Engineer: The target is a tetratricopeptide repeat protein from Bacteroidota: MKKILTTVLALTLLGGVKTWAQSYEAPKDYHFNNHEDYTKYEGEIVKTADWLMKTPWGAEPAKTEAATQFLLVWAQGTPDVVIELKQVIMDLSDANPQLGFIYMAQFSKYAIQHKADFDKTKANMVALRAVIAKYNMEPTHKRDGDIERLIELDKNNKLESWVSQTFESN

The starting design is a 73-residue minibinder: MPKVSIEKSDTPEYKKAEKKYNRILKRLKKKKKKAGGVTPEIASEILEILQNMKSKIERKFGFLLIAQILSKN

The two are predicted to dock like this:
């Protein structure tokens, strides 16, 4: 029984992050036939983004699949949000695939909440900081040099200029 | 506008992944066009495909697939 107490202490420290957002379930019976249908589900997209951010990887596999399906269907069809998965975003996701969906969800949340003052640089700053935060929060993440470089850019106050140049149109 | 791409390589691993990606993309674009967009069934298929991509090059092609399907064009 020599290591049981140490294991229990470590699990207790990690388990203290559950919140009300973890009881949320993304919709499964949505139908998108017109612009208004997409707008109607924007509140659920914001909740889904918050839920994906807070839910530990592997904890809720069925709910995570449903959330990611909902996000993909909505993001492709909505007339109000255009998500560009540039090469740099794909590189952030190849070691930790879940981070690609964190980016898409958080970009969408920003866009929904800033329709009147949408700024592509700010949208990407929010989304990439969420990716960095999620990477750091997840004890099972795979080390990714591309994410570590973004962490250094942000630490040195250079992330915004990098984002502006990287996501500059055309 | 910037095009999403993966750096070309002559390795067998790259060529195999690229060939698989091209077949999957063609099939999913046909389904998307027939359905009038990405349905939950198409999204489920994309997620299953991504889950089965284990190497870094395969996962890069998996996210390229998502980028192409997400496109409004």
């Amino acid at each position: 029984m020599k290591k049981i107490l140490t294991t229990v202490l470590a699990l207790t420290l990690l388990g203290g992050v559950k919140t009300w957002a973890q009881s949320y379930e993304a919709p499964k019976d949505y139908h998108f036939n017109n612009h208004e249908d997409y707008t109607k589900y924007e509140g659920e997209i914001v909740k889904t983004a918050d839920w994906l951010m807070k839910t530990p990887w592997g904890a809720e596999p069925a709910k995570t699949e449903a959330a990611t399906q909902f996000l993909l269907v909505w993001a492709q069809g909505t007339p109000d949000v255009v998500i560009e998965l540039k090469q740099v975003i794909m590189d952030l996701s190849d070691a930790n695939p879940q981070l690609g969906f964190i980016y898409m969800a958080q970009f969408s949340k920003y866009a929904i909440q800033h329709k009147a003052d949408f700024d592509k640089t700010k949208a990407n700053m929010v989304a990439l900081r969420a990716v960095i935060a999620k990477y750091n929060m997840e004890p099972t993440h795979k080390r990714d040099g591309d994410i570590e470089r973004l962490i250094e850019l942000d630490k040195n106050n250079k992330l915004e200029s990098w984002v502006s140049q990287t996501f500059e149109s055309n | 506008m910037p095009k999403v791409s993966i750096e070309k390589s002559d390795t067998p691993e790259y060529k195999k992944a690229e060939k698989k990606y091209n077949r999957i993309l063609k099939r999913l674009k046909k389904k998307k066009k027939k359905a009038g967009g990405v349905t939950p069934e198409i999204a489920s298929e994309i997620l299953e495909i991504l889950q089965n991509m284990k190497s870094k090059i395969e996962r890069k092609f998996g996210f390229l697939l998502i980028a192409q399907i997400l496109s409004k064009n």

Where do they meet?

Analyst: All structures and outcomes here are computed, not measured. Binder helix 2 and the loop before it lie against the target's T68, Q69, L72, V73 and Q76. Helix 3 covers nonpolar L85, M90, F101 and M104 and reaches acidic D91 and D94, while the binder's tail hydrogen-bonds to the target backbone around Q76.

Engineer: The starting design is the current lead, then. Is G37N expected to increase affinity?

Analyst: No, a large decrease is expected. Binder G37, in the loop before helix 2, only grazes target Q76, yet the variant has no reliable placement. Glycine may allow a turn that asparagine makes less easily.

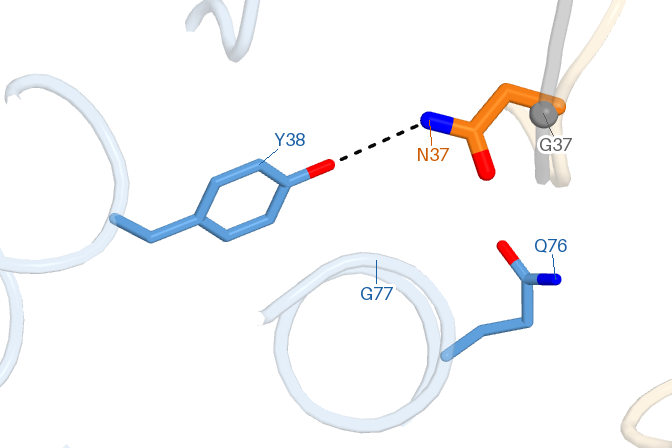
G37N near target Y38, Q76 and G77, with the old side chain gray, the new one orange and target residues blue. Only one of the repeated predictions is pictured each time, with dashes for its possible hydrogen bonds; the text goes by what most predictions agree on, which may be fewer bonds.

Engineer: Does the binder bind better with L64I?

Analyst: No, it is predicted to bind much worse. L64, on helix 3, rests against target M90, and with isoleucine the binding mode becomes uncertain. Branching next to the backbone may suit this helix poorly, though the contacts don't explain so large a loss.

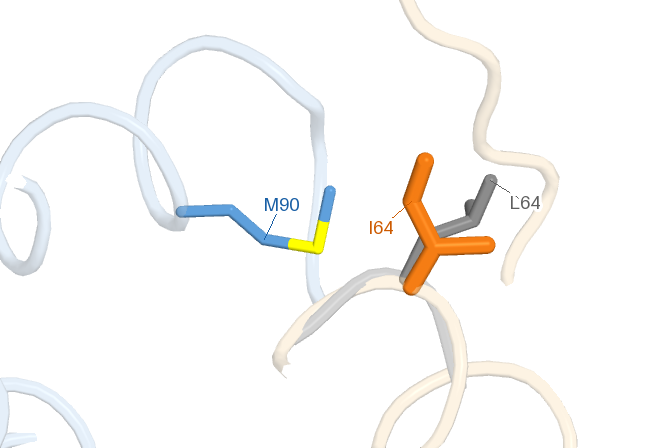
L64I beside target M90.

Engineer: How would you rate V38H?

Analyst: It hurts badly in the prediction. The binder's loop residue V38 nestles against target V73 and Q76, and its backbone hydrogen-bonds to Q76. No dependable complex emerges with histidine, perhaps because a larger, polar ring cannot sit as close.

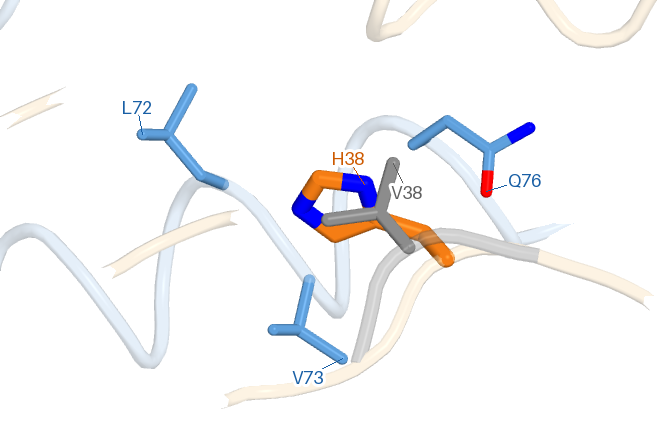
V38H, overlaid on the earlier design's pose, with target L72, V73 and Q76.

Engineer: Should F63Y raise affinity?

Analyst: No, a steep fall is expected. F63, on helix 3, lies among target M90, S93, P97, G100 and F101. Tyrosine adds only a hydroxyl, but the variant finds no settled position. There may be too little room for the longer ring there.

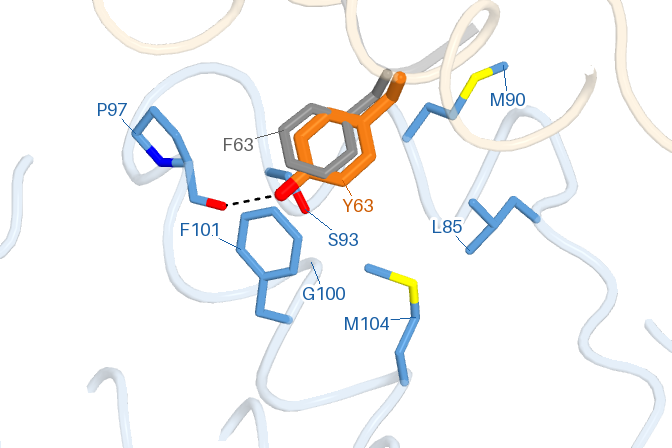
F63Y among target M90, S93, P97, G100 and F101.

Engineer: Is binding better with S71Y?

Analyst: No, far worse, as modelled. S71, in the binder's tail, just brushes target Q76, and with tyrosine the placement is unreliable. A bulky ring might crowd the tail, but that faint contact explains little.

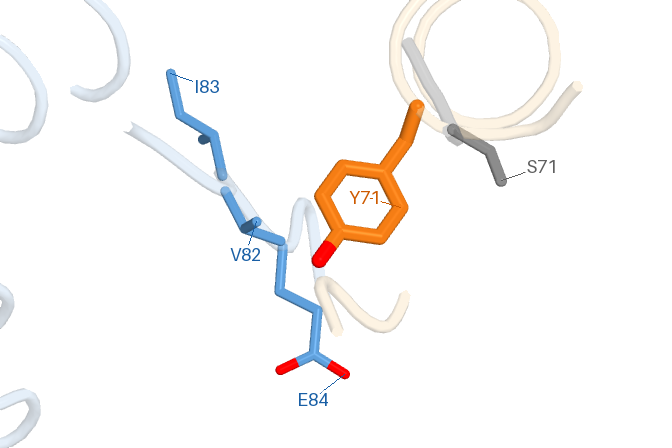
S71Y, overlaid on the earlier design's pose, near target V82, I83 and E84.

Engineer: Do I66V and A67L together help or hurt?

Analyst: They are predicted to hurt greatly. On helix 3, I66 meets target L85, F101 and M104, and A67 meets L85. The variant has no trustworthy fit. Valine could leave a gap or leucine could crowd L85, and the two can't be separated.

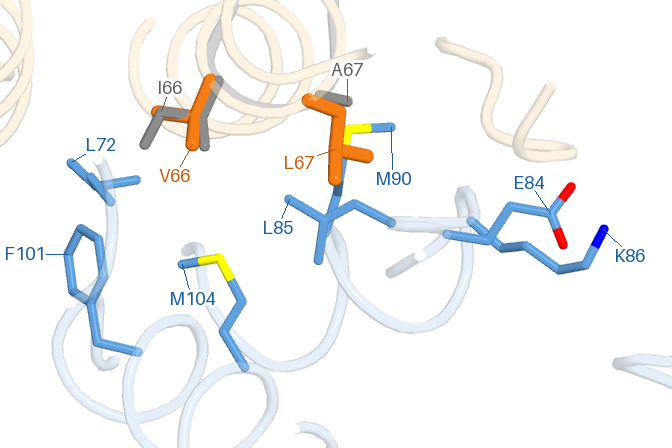
I66V and A67L, overlaid on the earlier design's pose, with target L85, M90, F101 and M104.

Engineer: Would you expect I6Y with R59N to increase affinity?

Analyst: No, a decrease is expected. Position 6, in the binder's opening loop, skims target Q87 either way. On helix 3, N59 keeps arginine's contact with target D94 and the hydrogen bond to its backbone. Elsewhere, binder I66 and L70 lose target L85, and binder K72 no longer leans on Q76. That loosening may be the cost, but neither mutation can be singled out.

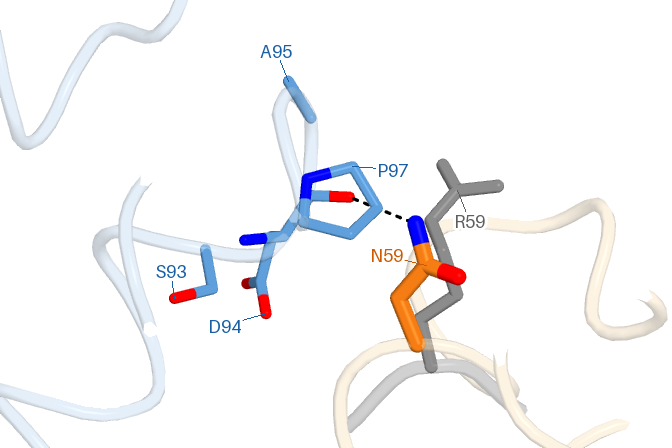
R59N beside target S93, D94, A95 and P97.

Engineer: Does A43V make it bind better?

Analyst: No, weaker binding is predicted. A43, on helix 2, touches target Q69 and L72, while valine keeps only Q69. The binder moves, and its M1 forms backbone hydrogen bonds with target A75, V81 and I83. However, binder K32 loses Q76, and V38 loses both V73 and its bond to Q76. Alanine's small size probably lets this helix sit close.

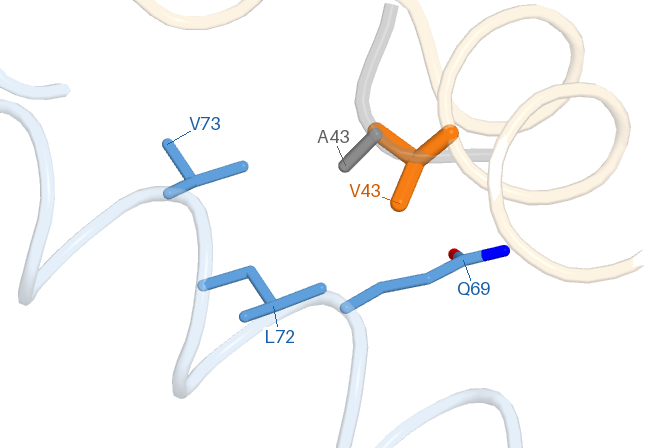
A43V with target Q69, L72 and V73.

Engineer: What's your rating for I66Q with A67L?

Analyst: It hurts heavily in the model. The contacts these residues made with target L85, F101 and M104 give way to an unresolved binding mode. Polar glutamine seems ill suited to that greasy patch, but both variants containing A67L fare badly, so leucine could also be responsible.

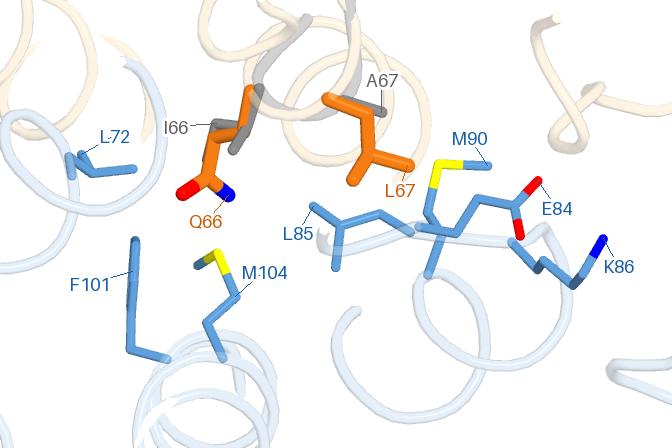
I66Q and A67L, overlaid on the earlier design's pose, with target L85, M90, F101 and M104.

Engineer: Is an increase in affinity expected from F63Y with A67G?

Analyst: No, a decrease, though milder than predicted for F63Y alone. Y63 keeps target M90, S93 and P97 and hydrogen-bonds to the P97 backbone, but loses G100 and F101. G67 hardly reaches L85 or M90. Binder I66 loses L85, and L70 trades target A75 for L72. Glycine may free enough space to accommodate tyrosine. The starting design remains the current lead.

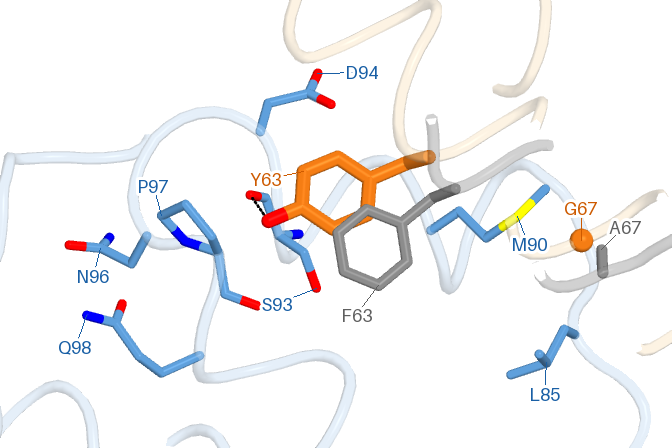
F63Y and A67G with target L85, M90, S93 and P97.

Engineer: Does the binder bind better with F63R?

Analyst: Yes, much better, by the prediction. Arginine gives up the ring's contacts with target S93, P97, G100 and F101, keeps M90, and forms salt bridges with D91 and D94. Its long stem can lie along methionine while its charged tip reaches the acids, which likely explains the gain.

The binder also resettles. Its R59 now forms a salt bridge with D94, L50 reaches P97 and A67 reaches M90, while V4, K32 and L47 let go of M90, Q76 and Q69, respectively. This variant becomes the current lead.

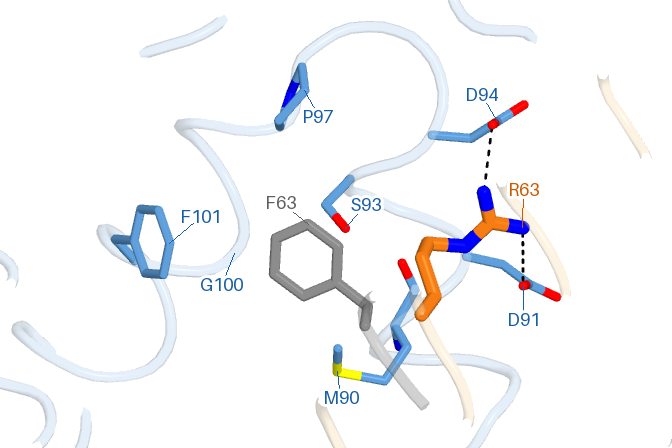
F63R with target M90, D91, S93, D94, P97 and F101.

Engineer: On that background, how do you rate R59N with L64Y?

Analyst: The pair is predicted to hurt severely. N59 replaces the salt bridge to target D94 with a hydrogen bond to its backbone. L64 was only just reaching Q87, and tyrosine holds no lasting contact. Binder R63 also loses its bridge to D94, and new contacts from V4 and S5 apparently don't compensate. Weaker charge pairing is a plausible cause, though either mutation could contribute.

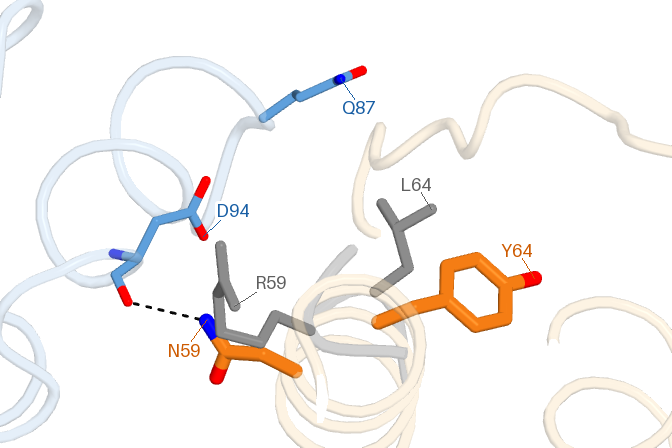
R59N and L64Y with target Q87 and D94.

Engineer: Are L50G and K72P expected to improve affinity?

Analyst: No, a large drop is expected. L50, on helix 2, covers target P97 and F101. The tail's K72 touches V82 and hydrogen-bonds to the backbone of A75, Q76, T78 and V81. The variant can't be placed with any certainty. Glycine removes a nonpolar side chain and proline cannot donate those bonds, so either could be responsible.

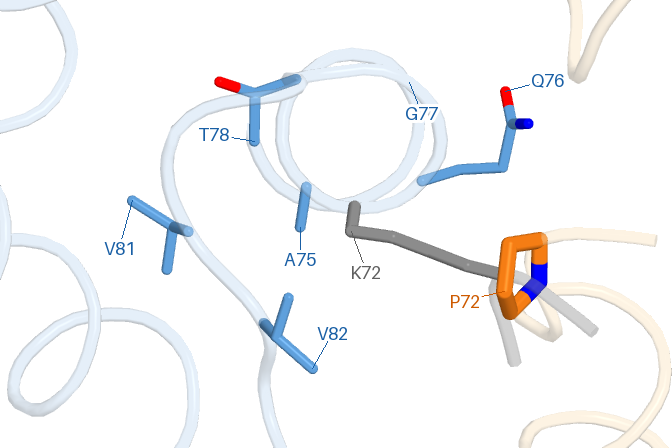
K72P with target A75, Q76, G77, T78, V81 and V82.

Engineer: Is binding better with R63K and I69L?

Analyst: No, worse, as computed. K63 still pairs with target D91 and D94, but no longer lies along D91. Position 69, on helix 3, only grazes Q76 with either residue. Binder R59 loses its salt bridge, L50 loses P97 and A67 loses M90. Arginine's broad tip may hold this region better than lysine's, although I69L could share the blame.

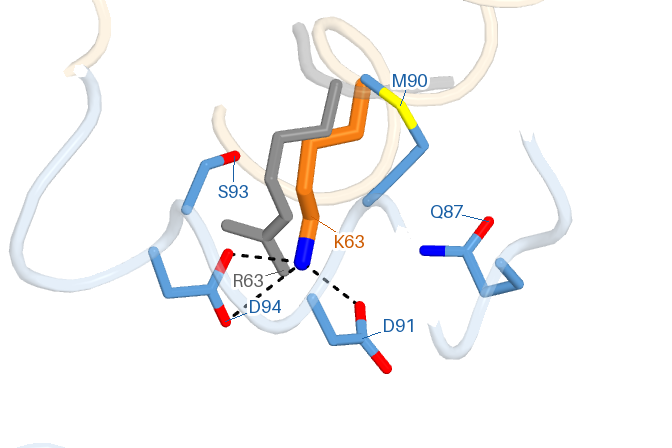
R63K with target M90, D91, S93 and D94.

Engineer: How do I66L and L70M rate together?

Analyst: They help, in the prediction. In the current lead, I66 touches only target M90, and leucine adds L72 and M104. Further along helix 3, M70 keeps L72 and L85 and swaps M104 for A75 and Q76. Binder L47 gains L72, while L50 loses P97 and F101, and A67 loses M90. The reshaped nonpolar pair seems to fit the surface around target L72 better. Credit belongs to the pair, and both join R63 in the current lead.

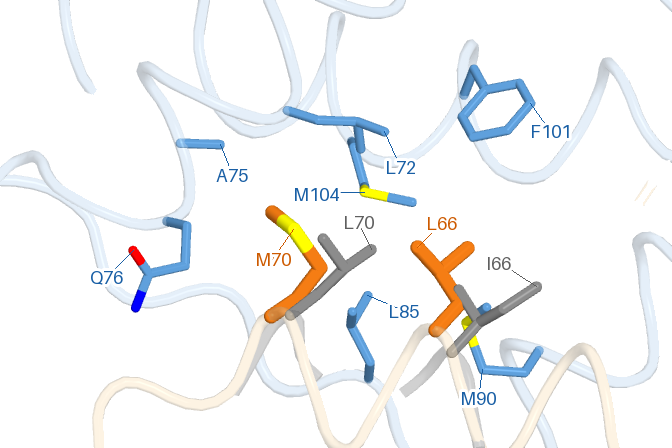
I66L and L70M with target L72, A75, Q76, L85, M90 and M104.

Engineer: Should K32H with R63N increase affinity?

Analyst: No, a sharp decrease is expected. On helix 1, H32 hydrogen-bonds to target Q76, where lysine simply rested. N63 hydrogen-bonds to S93, D94 and the M90 backbone, but arginine's salt bridges are gone. Binder K60 picks up a bridge to D94, while R59 loses its own and sits near the like charge of target K142. Neutral bonds seem a poor substitute for the charge pairs, though K32H isn't tested alone.

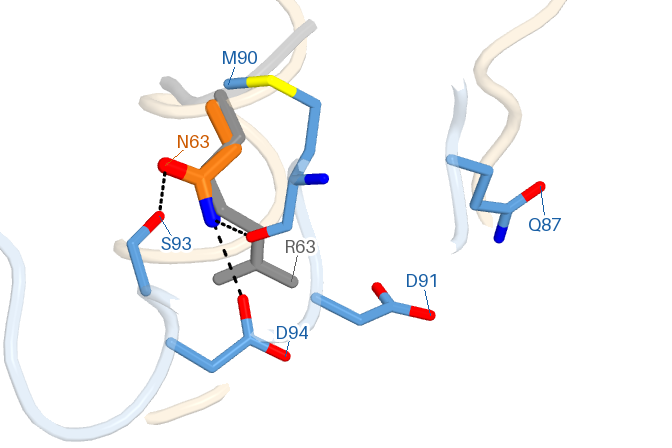
R63N with target M90, D91, S93 and D94.

Engineer: Does it bind better with S5T and R63F?

Analyst: No, it is modelled as binding worse. Position 5, in the opening loop, goes from no stable contact to a backbone hydrogen bond with target Q87. F63, however, touches only M90 and cannot form salt bridges. Binder R59 loses its bridge too, and L66 loses M90 and M104. S5T complicates the comparison, but it agrees with the earlier gain from F63R alone.

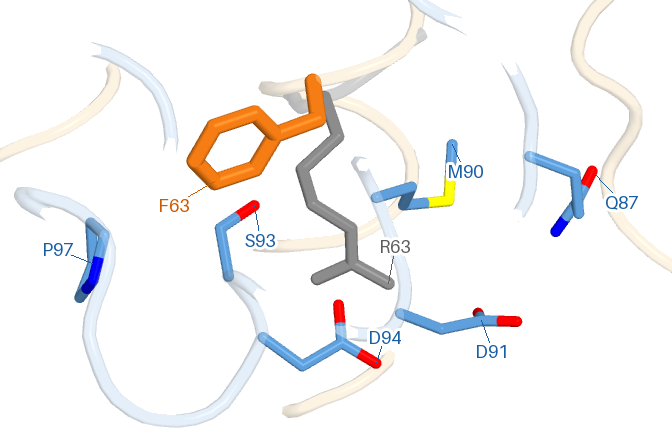
R63F with target M90, D91, S93, D94 and P97.

Engineer: Which design comes out best overall?

Analyst: The one carrying F63R, I66L and L70M: MPKVSIEKSDTPEYKKAEKKYNRILKRLKKKKKKAGGVTPEIASEILEILQNMKSKIERKFGRLLLAQIMSKN

Its modelled interface is confident, and it is predicted to bind far better than the starting design.

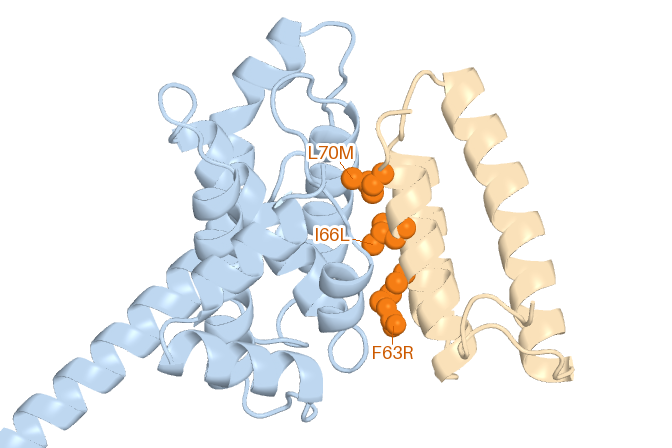
The final complex, with the target pale blue, the binder pale orange and the side chains that differ from the start as orange spheres.

Engineer: So what does this target want from a binder?

Analyst: The predictions favor positive charge facing target D91 and D94. The clearest case is arginine at binder position 63, which also lies along M90, with R59 in support. They favor nonpolar side chains against target L72, L85, M90 and M104, supplied by L66 and M70 together, with L47 covering L72 and F101.

Around target V73 and Q76, they favor a close fit from binder V38, P40 and a small A43, with G37 kept in the loop and K72 bonding to the target backbone.

They disfavor bulkier residues at binder positions 37, 38, 43 and 71, isoleucine at 64, and aromatic or neutral residues in place of R63. Variants containing A67L, R59N, R63K or K72P are also predicted to bind worse, though each of those mutations appears only alongside another.